Side-chain replacements in a minibinder against an archaeal nicotinate-nucleotide pyrophosphorylase

The target is nicotinate-nucleotide pyrophosphorylase (carboxylating) from Candidatus Altarchaeota, or possibly one domain of it: MQEKILERKLLEMVEEDLGFYDITTAFTPSRRVGAEIIAKDAGIVSGIYELHTLFNLFNIKSKSRLRDGERIKRNQRIFSLKGNSRDILIVERIALNILSRMSGISSLTRKFINKVEKINPKIRIAATRKTSPLFSYFEKKAVKVAGGDTHRLSMGDEVLIKDNHLKLFGGVERALRTAKKETSFSHKIEIEVNEVKDAILAARNGADIIMLDNMSIREIKKVVSELEKMGLRENVILEVSGGINLENISDYAKTNVDVISIGALTHSAPALDFSLEIL

The starting design is a minibinder of 91 residues: SSEEELEELFQISKRIFRKYFANFAQYIDQLRAQGASEKELAEALRDFREWSKKLMVPLFAYYGKSEKDWEELWEELLRENPDMKRLSRYR

Predicted starting complex, target first:
Amino acid sequence: MQEKILERKLLEMVEEDLGFYDITTAFTPSRRVGAEIIAKDAGIVSGIYELHTLFNLFNIKSKSRLRDGERIKRNQRIFSLKGNSRDILIVERIALNILSRMSGISSLTRKFINKVEKINPKIRIAATRKTSPLFSYFEKKAVKVAGGDTHRLSMGDEVLIKDNHLKLFGGVERALRTAKKETSFSHKIEIEVNEVKDAILAARNGADIIMLDNMSIREIKKVVSELEKMGLRENVILEVSGGINLENISDYAKTNVDVISIGALTHSAPALDFSLEIL
Amino acid sequence: SSEEELEELFQISKRIFRKYFANFAQYIDQLRAQGASEKELAEALRDFREWSKKLMVPLFAYYGKSEKDWEELWEELLRENPDMKRLSRYR
């Protein structure tokens, strides 16, 4: 099932890419060639499995000495390829886009983890739920490769209560009471709050995950200390999010929260550069 | 089901080939505008057919179809493009 989902995404990417751009393949001589993919930047590689899958779909033999998550250096060979020249050209741009974007995300994720690990190794770094349409699989995989977390549960496996829901229900207490009544015992209930009072109320009313959205360090520490005093700290997962970057993450890591979610991992990660060279 | 998934992947594979055929037809038009002979255009089409068959038949087979399914699509595309059909008959 997971393999067929990946194959569908890869084929759809090839279909979309085949606009006017691929006319060059038609006049390229059809013959068996070797090719290499070379790193142009140092970082953490990811997308090795996905590229093997893509190449296999298009009758290209691929070899790599690397696995996802390994460190790479500038000018390092990432793949050796053998196949028909036209087949390689068909998939070249897609292959490089996947590898570049995934490795960029993995490299950035590892930077965040390294900074947080030095301060509090128990805190997990996570991607947010906001990912690119169509590319979400690759983005989430790249975060995982680097040792980060994703919100792995499907929409159907978790109940998420946000500010508009709170307005419609009439507050945290009523929203959580209704959610517990209307959902399966197997679903986790997550609630986003932006005030200390609401975080405390959420914990008292049985939220499983409390996301502290755009709250100050002082407010976050207050939530942690109050829940400890009440004996509720162990009952909940505390997640913080909003405006977190490499410059300020150390301050958040000094709080005793469980998860730090970072939108930049999937929105703003610089691509790592790679080239494909026919031999 | 598994059968439905394979059918969906096959349909995507067909759309991929349709787009590539359309891109190739554009290339033929460009060659003609640049002065290519009918012989050169026919040779380009034969080369395209031979290569594309080697590419697409294994992909079709991987999703439970056959060379016959690719041949049916090829003939359909020729019927939809009289210029390519004419070139396919050039000796």

The site is largely helical, mixing charged target residues such as Glu7, Arg8, Glu15 and Arg86 with nonpolar ones such as Leu11, Leu18, Leu57 and Ile90. The binder's first helix follows the target from Lys4 to Phe27, while its second reaches Glu7, Leu11, Leu57 and the region around Arg86. The effects on binding described here are plausible but, like the structures, only predicted. Each trial alters the best design so far, and all replacements are in the binder.

The first trial changes Gln26 to Arg, and the predicted effect is positive. Glutamine only grazes target Ile23, whereas arginine lies against target Tyr21, whose aromatic ring may suit a long, positively charged neighbour. Arg26 is carried forward.

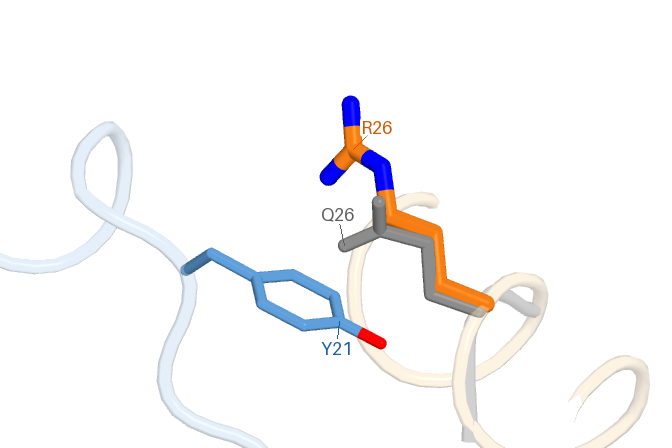
Gln26 to Arg beside target Tyr21, with the old side chain in gray, the new one in orange and the target's residue in blue. In every panel, a dashed line is a polar contact in that particular model; the text counts only contacts that most of the models share.

With Ile16 to Val, the design is far less likely to bind, by the model. Isoleucine sits among target Leu11, Val14 and Glu15, and the variant cannot be placed reliably. Losing one carbon may leave this part of the interface underfilled, and Ile16 stays.

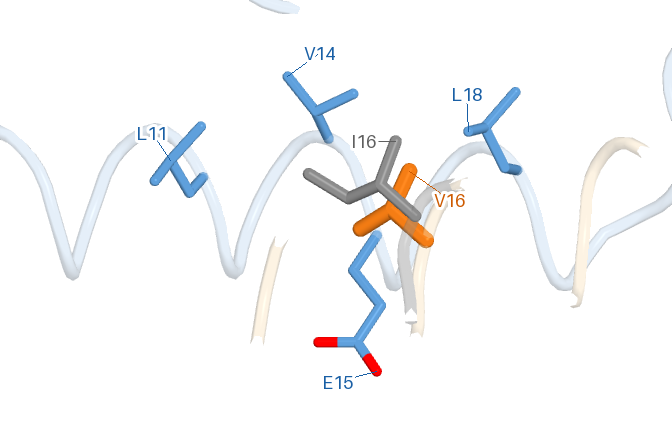
Ile16 to Val, overlaid on the earlier pose, with target Leu11, Val14, Glu15 and Leu18.

Arg26 to Lys together with Leu59 to Ala has a strongly negative predicted effect. The two positions lose their respective target partners, Tyr21 and Leu57. Binder Tyr62 also leaves Leu57, and binder Tyr63 parts from target Glu7 and Leu11. This trial alone cannot apportion the damage, and neither replacement is kept.

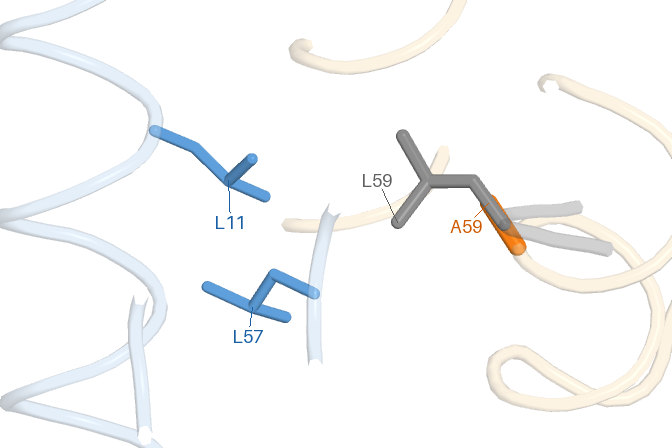
Leu59 to Ala, with target Leu11 and Leu57.

Changing Arg15 to His makes binding much less likely, by the model. Arginine forms a salt bridge with target Glu15, which the shorter, mostly uncharged histidine probably cannot reproduce. No dependable complex emerges, and Arg15 remains.

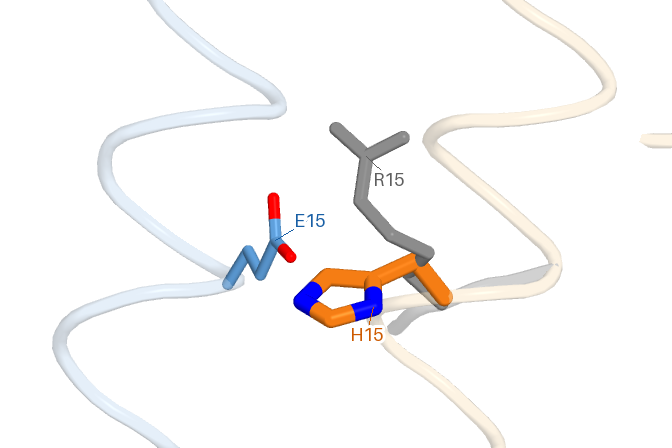
Arg15 to His, overlaid on the earlier pose, with target Glu15.

For Arg26 to Lys alone, the predicted effect is neutral. Lysine also rests on target Tyr21, and binder Glu8 gains contact with target Arg8. Arg26 is retained, but this tolerance points to Leu59 to Ala as the likely cause of the earlier pair's loss.

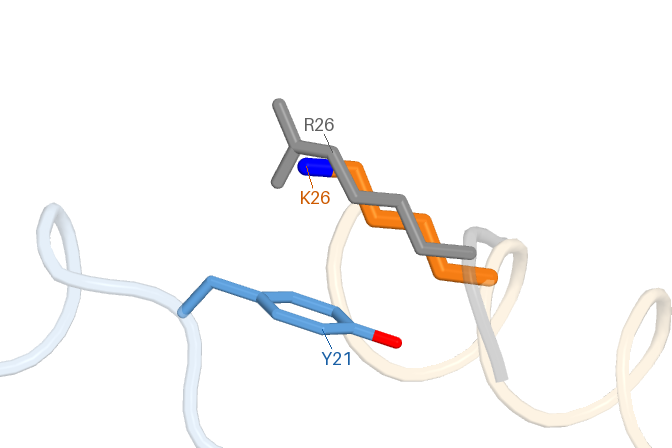
Arg26 to Lys, with target Tyr21.

The predicted effect of Trp51 to Lys is strongly negative. From the second helix, tryptophan touches target Thr25, Arg86 and Ile90 and hydrogen bonds to Asn84 and Asp87. Lysine lacks the broad ring and may be repelled by Arg86. The variant's placement is uncertain, and Trp51 stays.

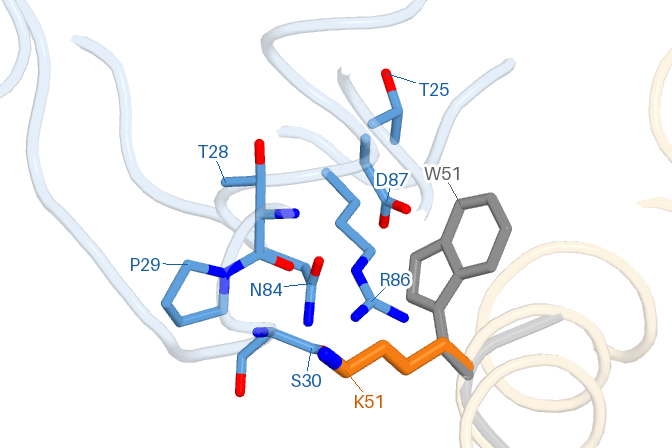
Trp51 to Lys, overlaid on the earlier pose, with target residues including Thr25, Asn84, Arg86 and Asp87.

A trial combining Leu9 to Trp and Asn23 to Trp leaves the design far less likely to bind, by the model. Leucine lies along target Lys4 and Arg8, while asparagine meets target Tyr21 and hydrogen bonds to the backbone of Leu18. Either tryptophan could be too bulky, but there is no trustworthy pose to judge from. Both are dropped.

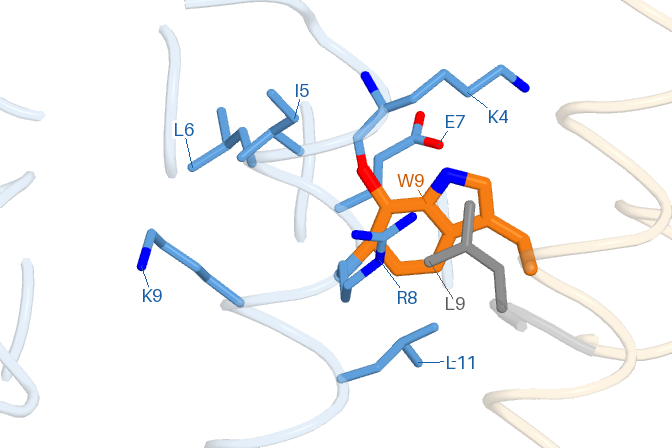
Leu9 to Trp, with target residues including Lys4, Glu7, Arg8 and Leu11.

Glu5 to Leu has a large negative predicted effect and is not kept. Glutamate contacts only target Met1, yet the variant finds no convincing position on the target. So modest a contact does not explain the size of the loss.

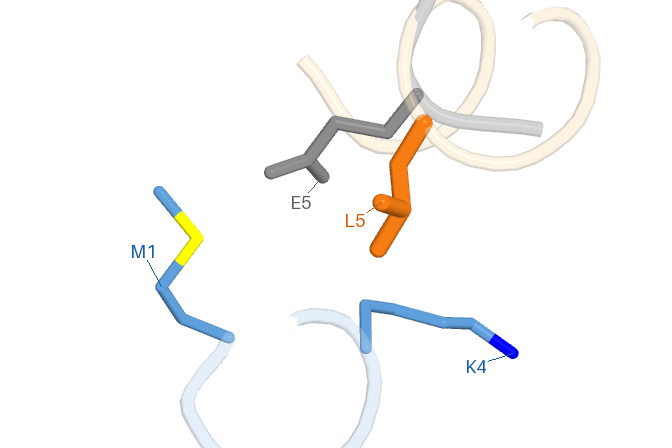
Glu5 to Leu, overlaid on the earlier pose, with target Met1 and Lys4.

With Leu55 to Trp and Tyr62 to Gln, binding is less likely, by the model. Tryptophan keeps leucine's contact with target Phe58 and adds Asp87 and Ile90, although binder Trp51 loses target Thr25. Glutamine gives up tyrosine's hydrogen bond to target Glu7 and only brushes Leu57. These losses may outweigh the added packing, and the pair is set aside.

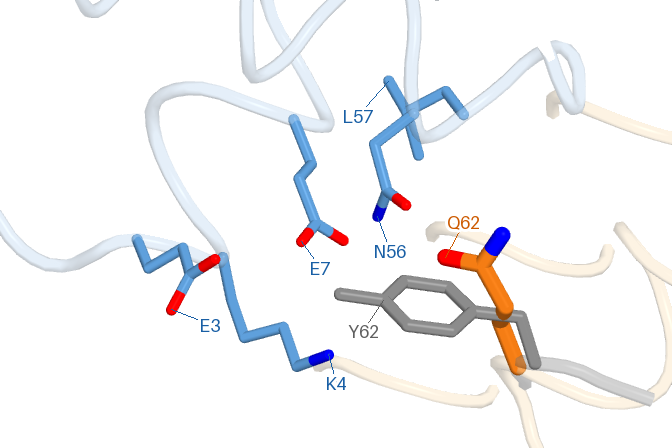
Tyr62 to Gln, with target Glu3, Lys4, Glu7, Asn56 and Leu57.

For Glu8 to Tyr, the predicted effect is strongly negative. Glutamate makes only light contact with target Arg8 here, but forms a salt bridge with it in the starting design, so its charge may matter. The variant yields no reliable arrangement, and Glu8 remains.

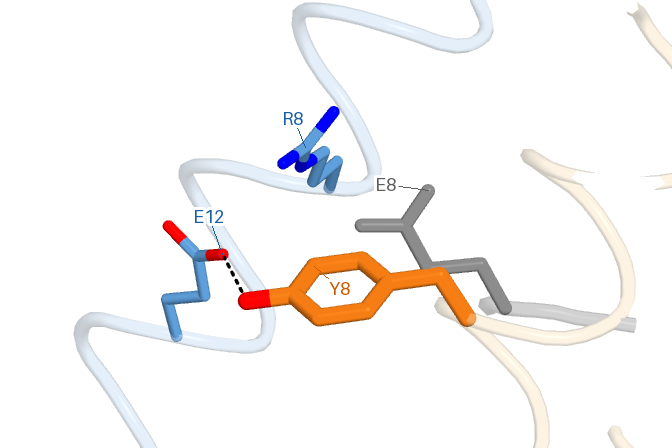
Glu8 to Tyr, with target Arg8 and Glu12.

Lys19 to Asn makes the design much less likely to bind, by the model. Lysine stretches across target Glu15 and Leu18, offering reach and a complementary charge that asparagine lacks. That may be why the variant has no well-defined pose, and Lys19 is kept.

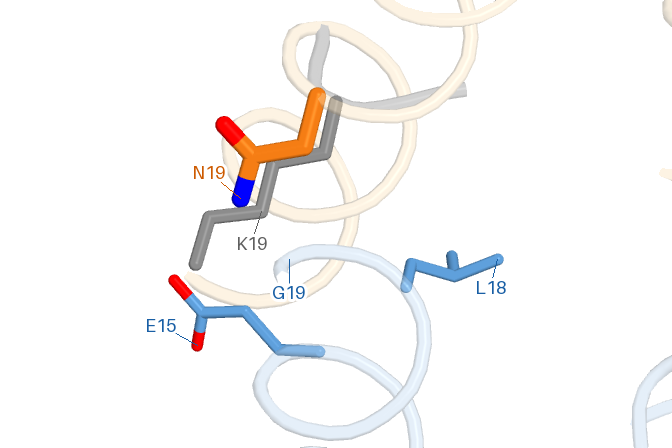
Lys19 to Asn, overlaid on the earlier pose, with target Glu15, Leu18 and Gly19.

The predicted effect of Tyr62 to Arg is strongly positive. Where tyrosine hydrogen bonds to target Glu7, arginine forms salt bridges with Glu3 and Glu7, hydrogen bonds to Asn56 and still rests on Leu57. Binder Leu59 also gains target Leu11. A positive charge appears to suit this acidic patch despite the nearby target Lys4, and Arg62 is carried forward.

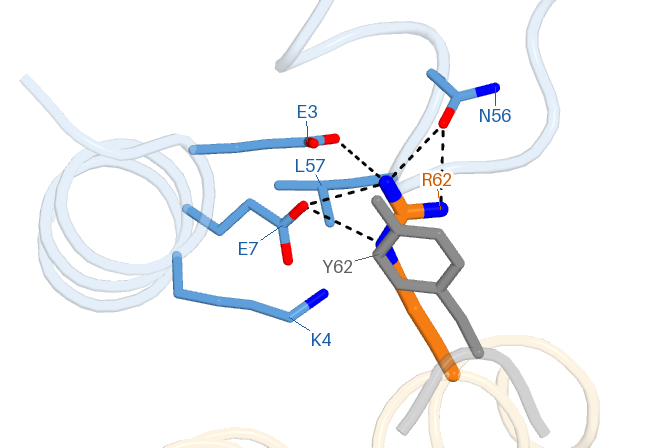
Tyr62 to Arg, with target Glu3, Lys4, Glu7, Asn56 and Leu57.

Pairing Tyr27 to Leu with Leu55 to Phe makes binding less likely, by the model. Position 27 keeps target Ile23 but loses Ala26 and Phe27, while the new phenylalanine reaches beyond target Phe58 to Asp87 and Ile90. Neither replacement is kept. Both trials with an aromatic residue at position 55 fare worse, though the accompanying replacement could be responsible each time.

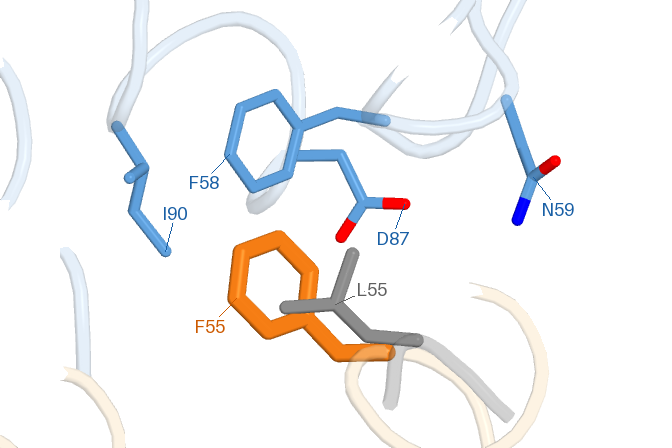
Leu55 to Phe, with target Phe58, Asn59, Asp87 and Ile90.

Glu5 to Thr leaves the design about as likely to bind, by the model. Threonine settles against target Lys4, which glutamate now only skims, and Glu5 stays. The position may tolerate polar residues better than leucine, although leucine was tried before Arg62 was present.

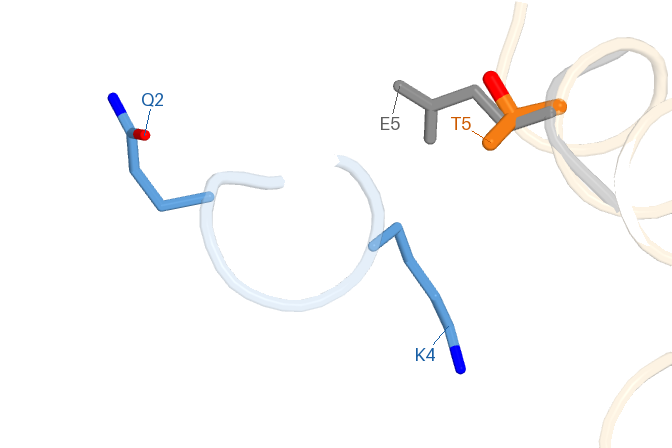
Glu5 to Thr, with target Gln2 and Lys4.

Leu6 to Asp with Tyr20 to Leu has a positive predicted effect. Aspartate turns a marginal contact with target Lys4 into a salt bridge, and that lysine no longer lies close to binder Arg62. Leu20 preserves tyrosine's contacts with target Leu18 and Ile90, and binder Trp51 regains a hydrogen bond to target Asn84. Better charge pairing is a plausible cause, but neither replacement is tested alone. Both are carried forward.

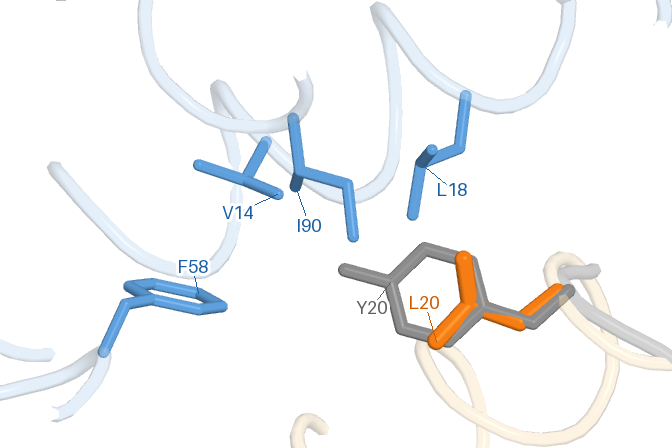
Tyr20 to Leu, with target Val14, Leu18, Phe58 and Ile90.

For Asn23 to Leu, the predicted effect is neutral. Leucine exchanges the hydrogen bond to the target's Leu18 backbone for packing against Leu18, Tyr21, Ile23 and Phe27. Binder Phe24 and Phe48 also reach target Phe27, but binder Tyr27 loses target Ile23 and Ala26. Gains and losses seem to cancel, and Asn23 remains.

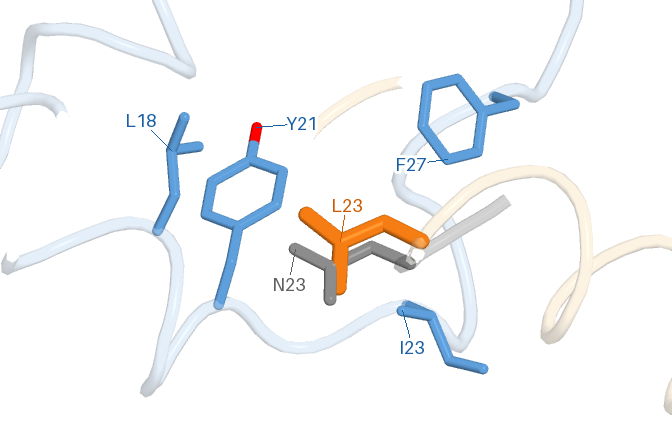
Asn23 to Leu, with target Leu18, Tyr21, Ile23 and Phe27.

With Arg62 to Lys, binding is about equally likely, by the model. Lysine keeps target Leu57 but lacks the salt bridges to Glu3 and Glu7, and binder Glu8 loses its bridge to target Arg8. A long, positive side chain may therefore matter more here than particular ion pairs. Arg62 is retained.

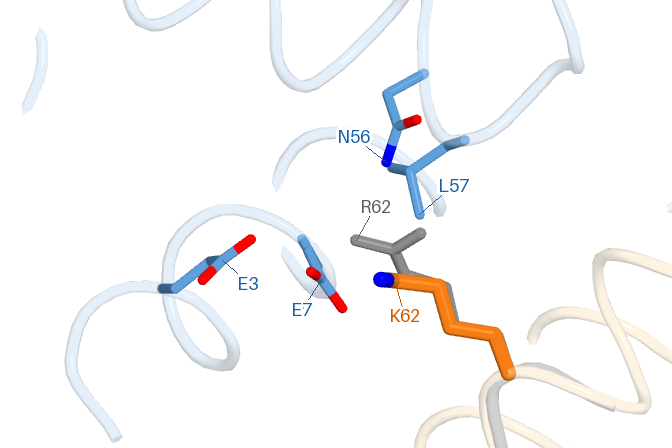
Arg62 to Lys, with target Glu3, Glu7, Asn56 and Leu57.

The best design overall carries Asp6, Leu20, Arg26 and Arg62 and is, by the model, far more likely to bind than the start: SSEEEDEELFQISKRIFRKLFANFARYIDQLRAQGASEKELAEALRDFREWSKKLMVPLFARYGKSEKDWEELWEELLRENPDMKRLSRYR

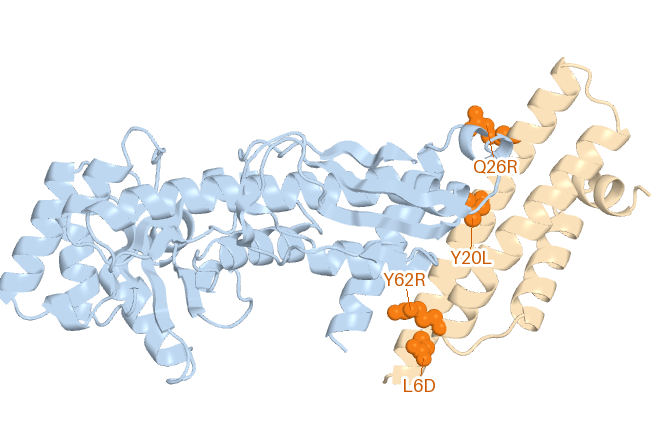
The final complex, with the target in pale blue, the binder in pale orange and the side chains that differ from the start as orange spheres.

Against this target, the predictions favor a closely fitted nonpolar core bordered by complementary charges. In the binder, Ile16 and Leu59 cover target Leu11, Leu20 meets target Leu18 and Ile90, and Trp51 supplies both ring surface and hydrogen bonding near target Arg86. The clearest gain comes from a long, positive side chain at position 62, facing target Glu3 and Glu7. Binder Arg15 and Lys19 suit target Glu15, while binder Glu8 and possibly Asp6 suit target Arg8 and Lys4. Arginine or lysine is favored at position 26, although its contact with target Tyr21 is not evident in the final complex.

The predictions disfavor shortening the binder's Ile16 and probably Leu59, putting lysine in place of Trp51, removing the charges at positions 8, 15 and 19, and placing leucine at position 5. Extra contact is not enough in itself, since no variant with a larger side chain at position 23 or 55 improves predicted binding.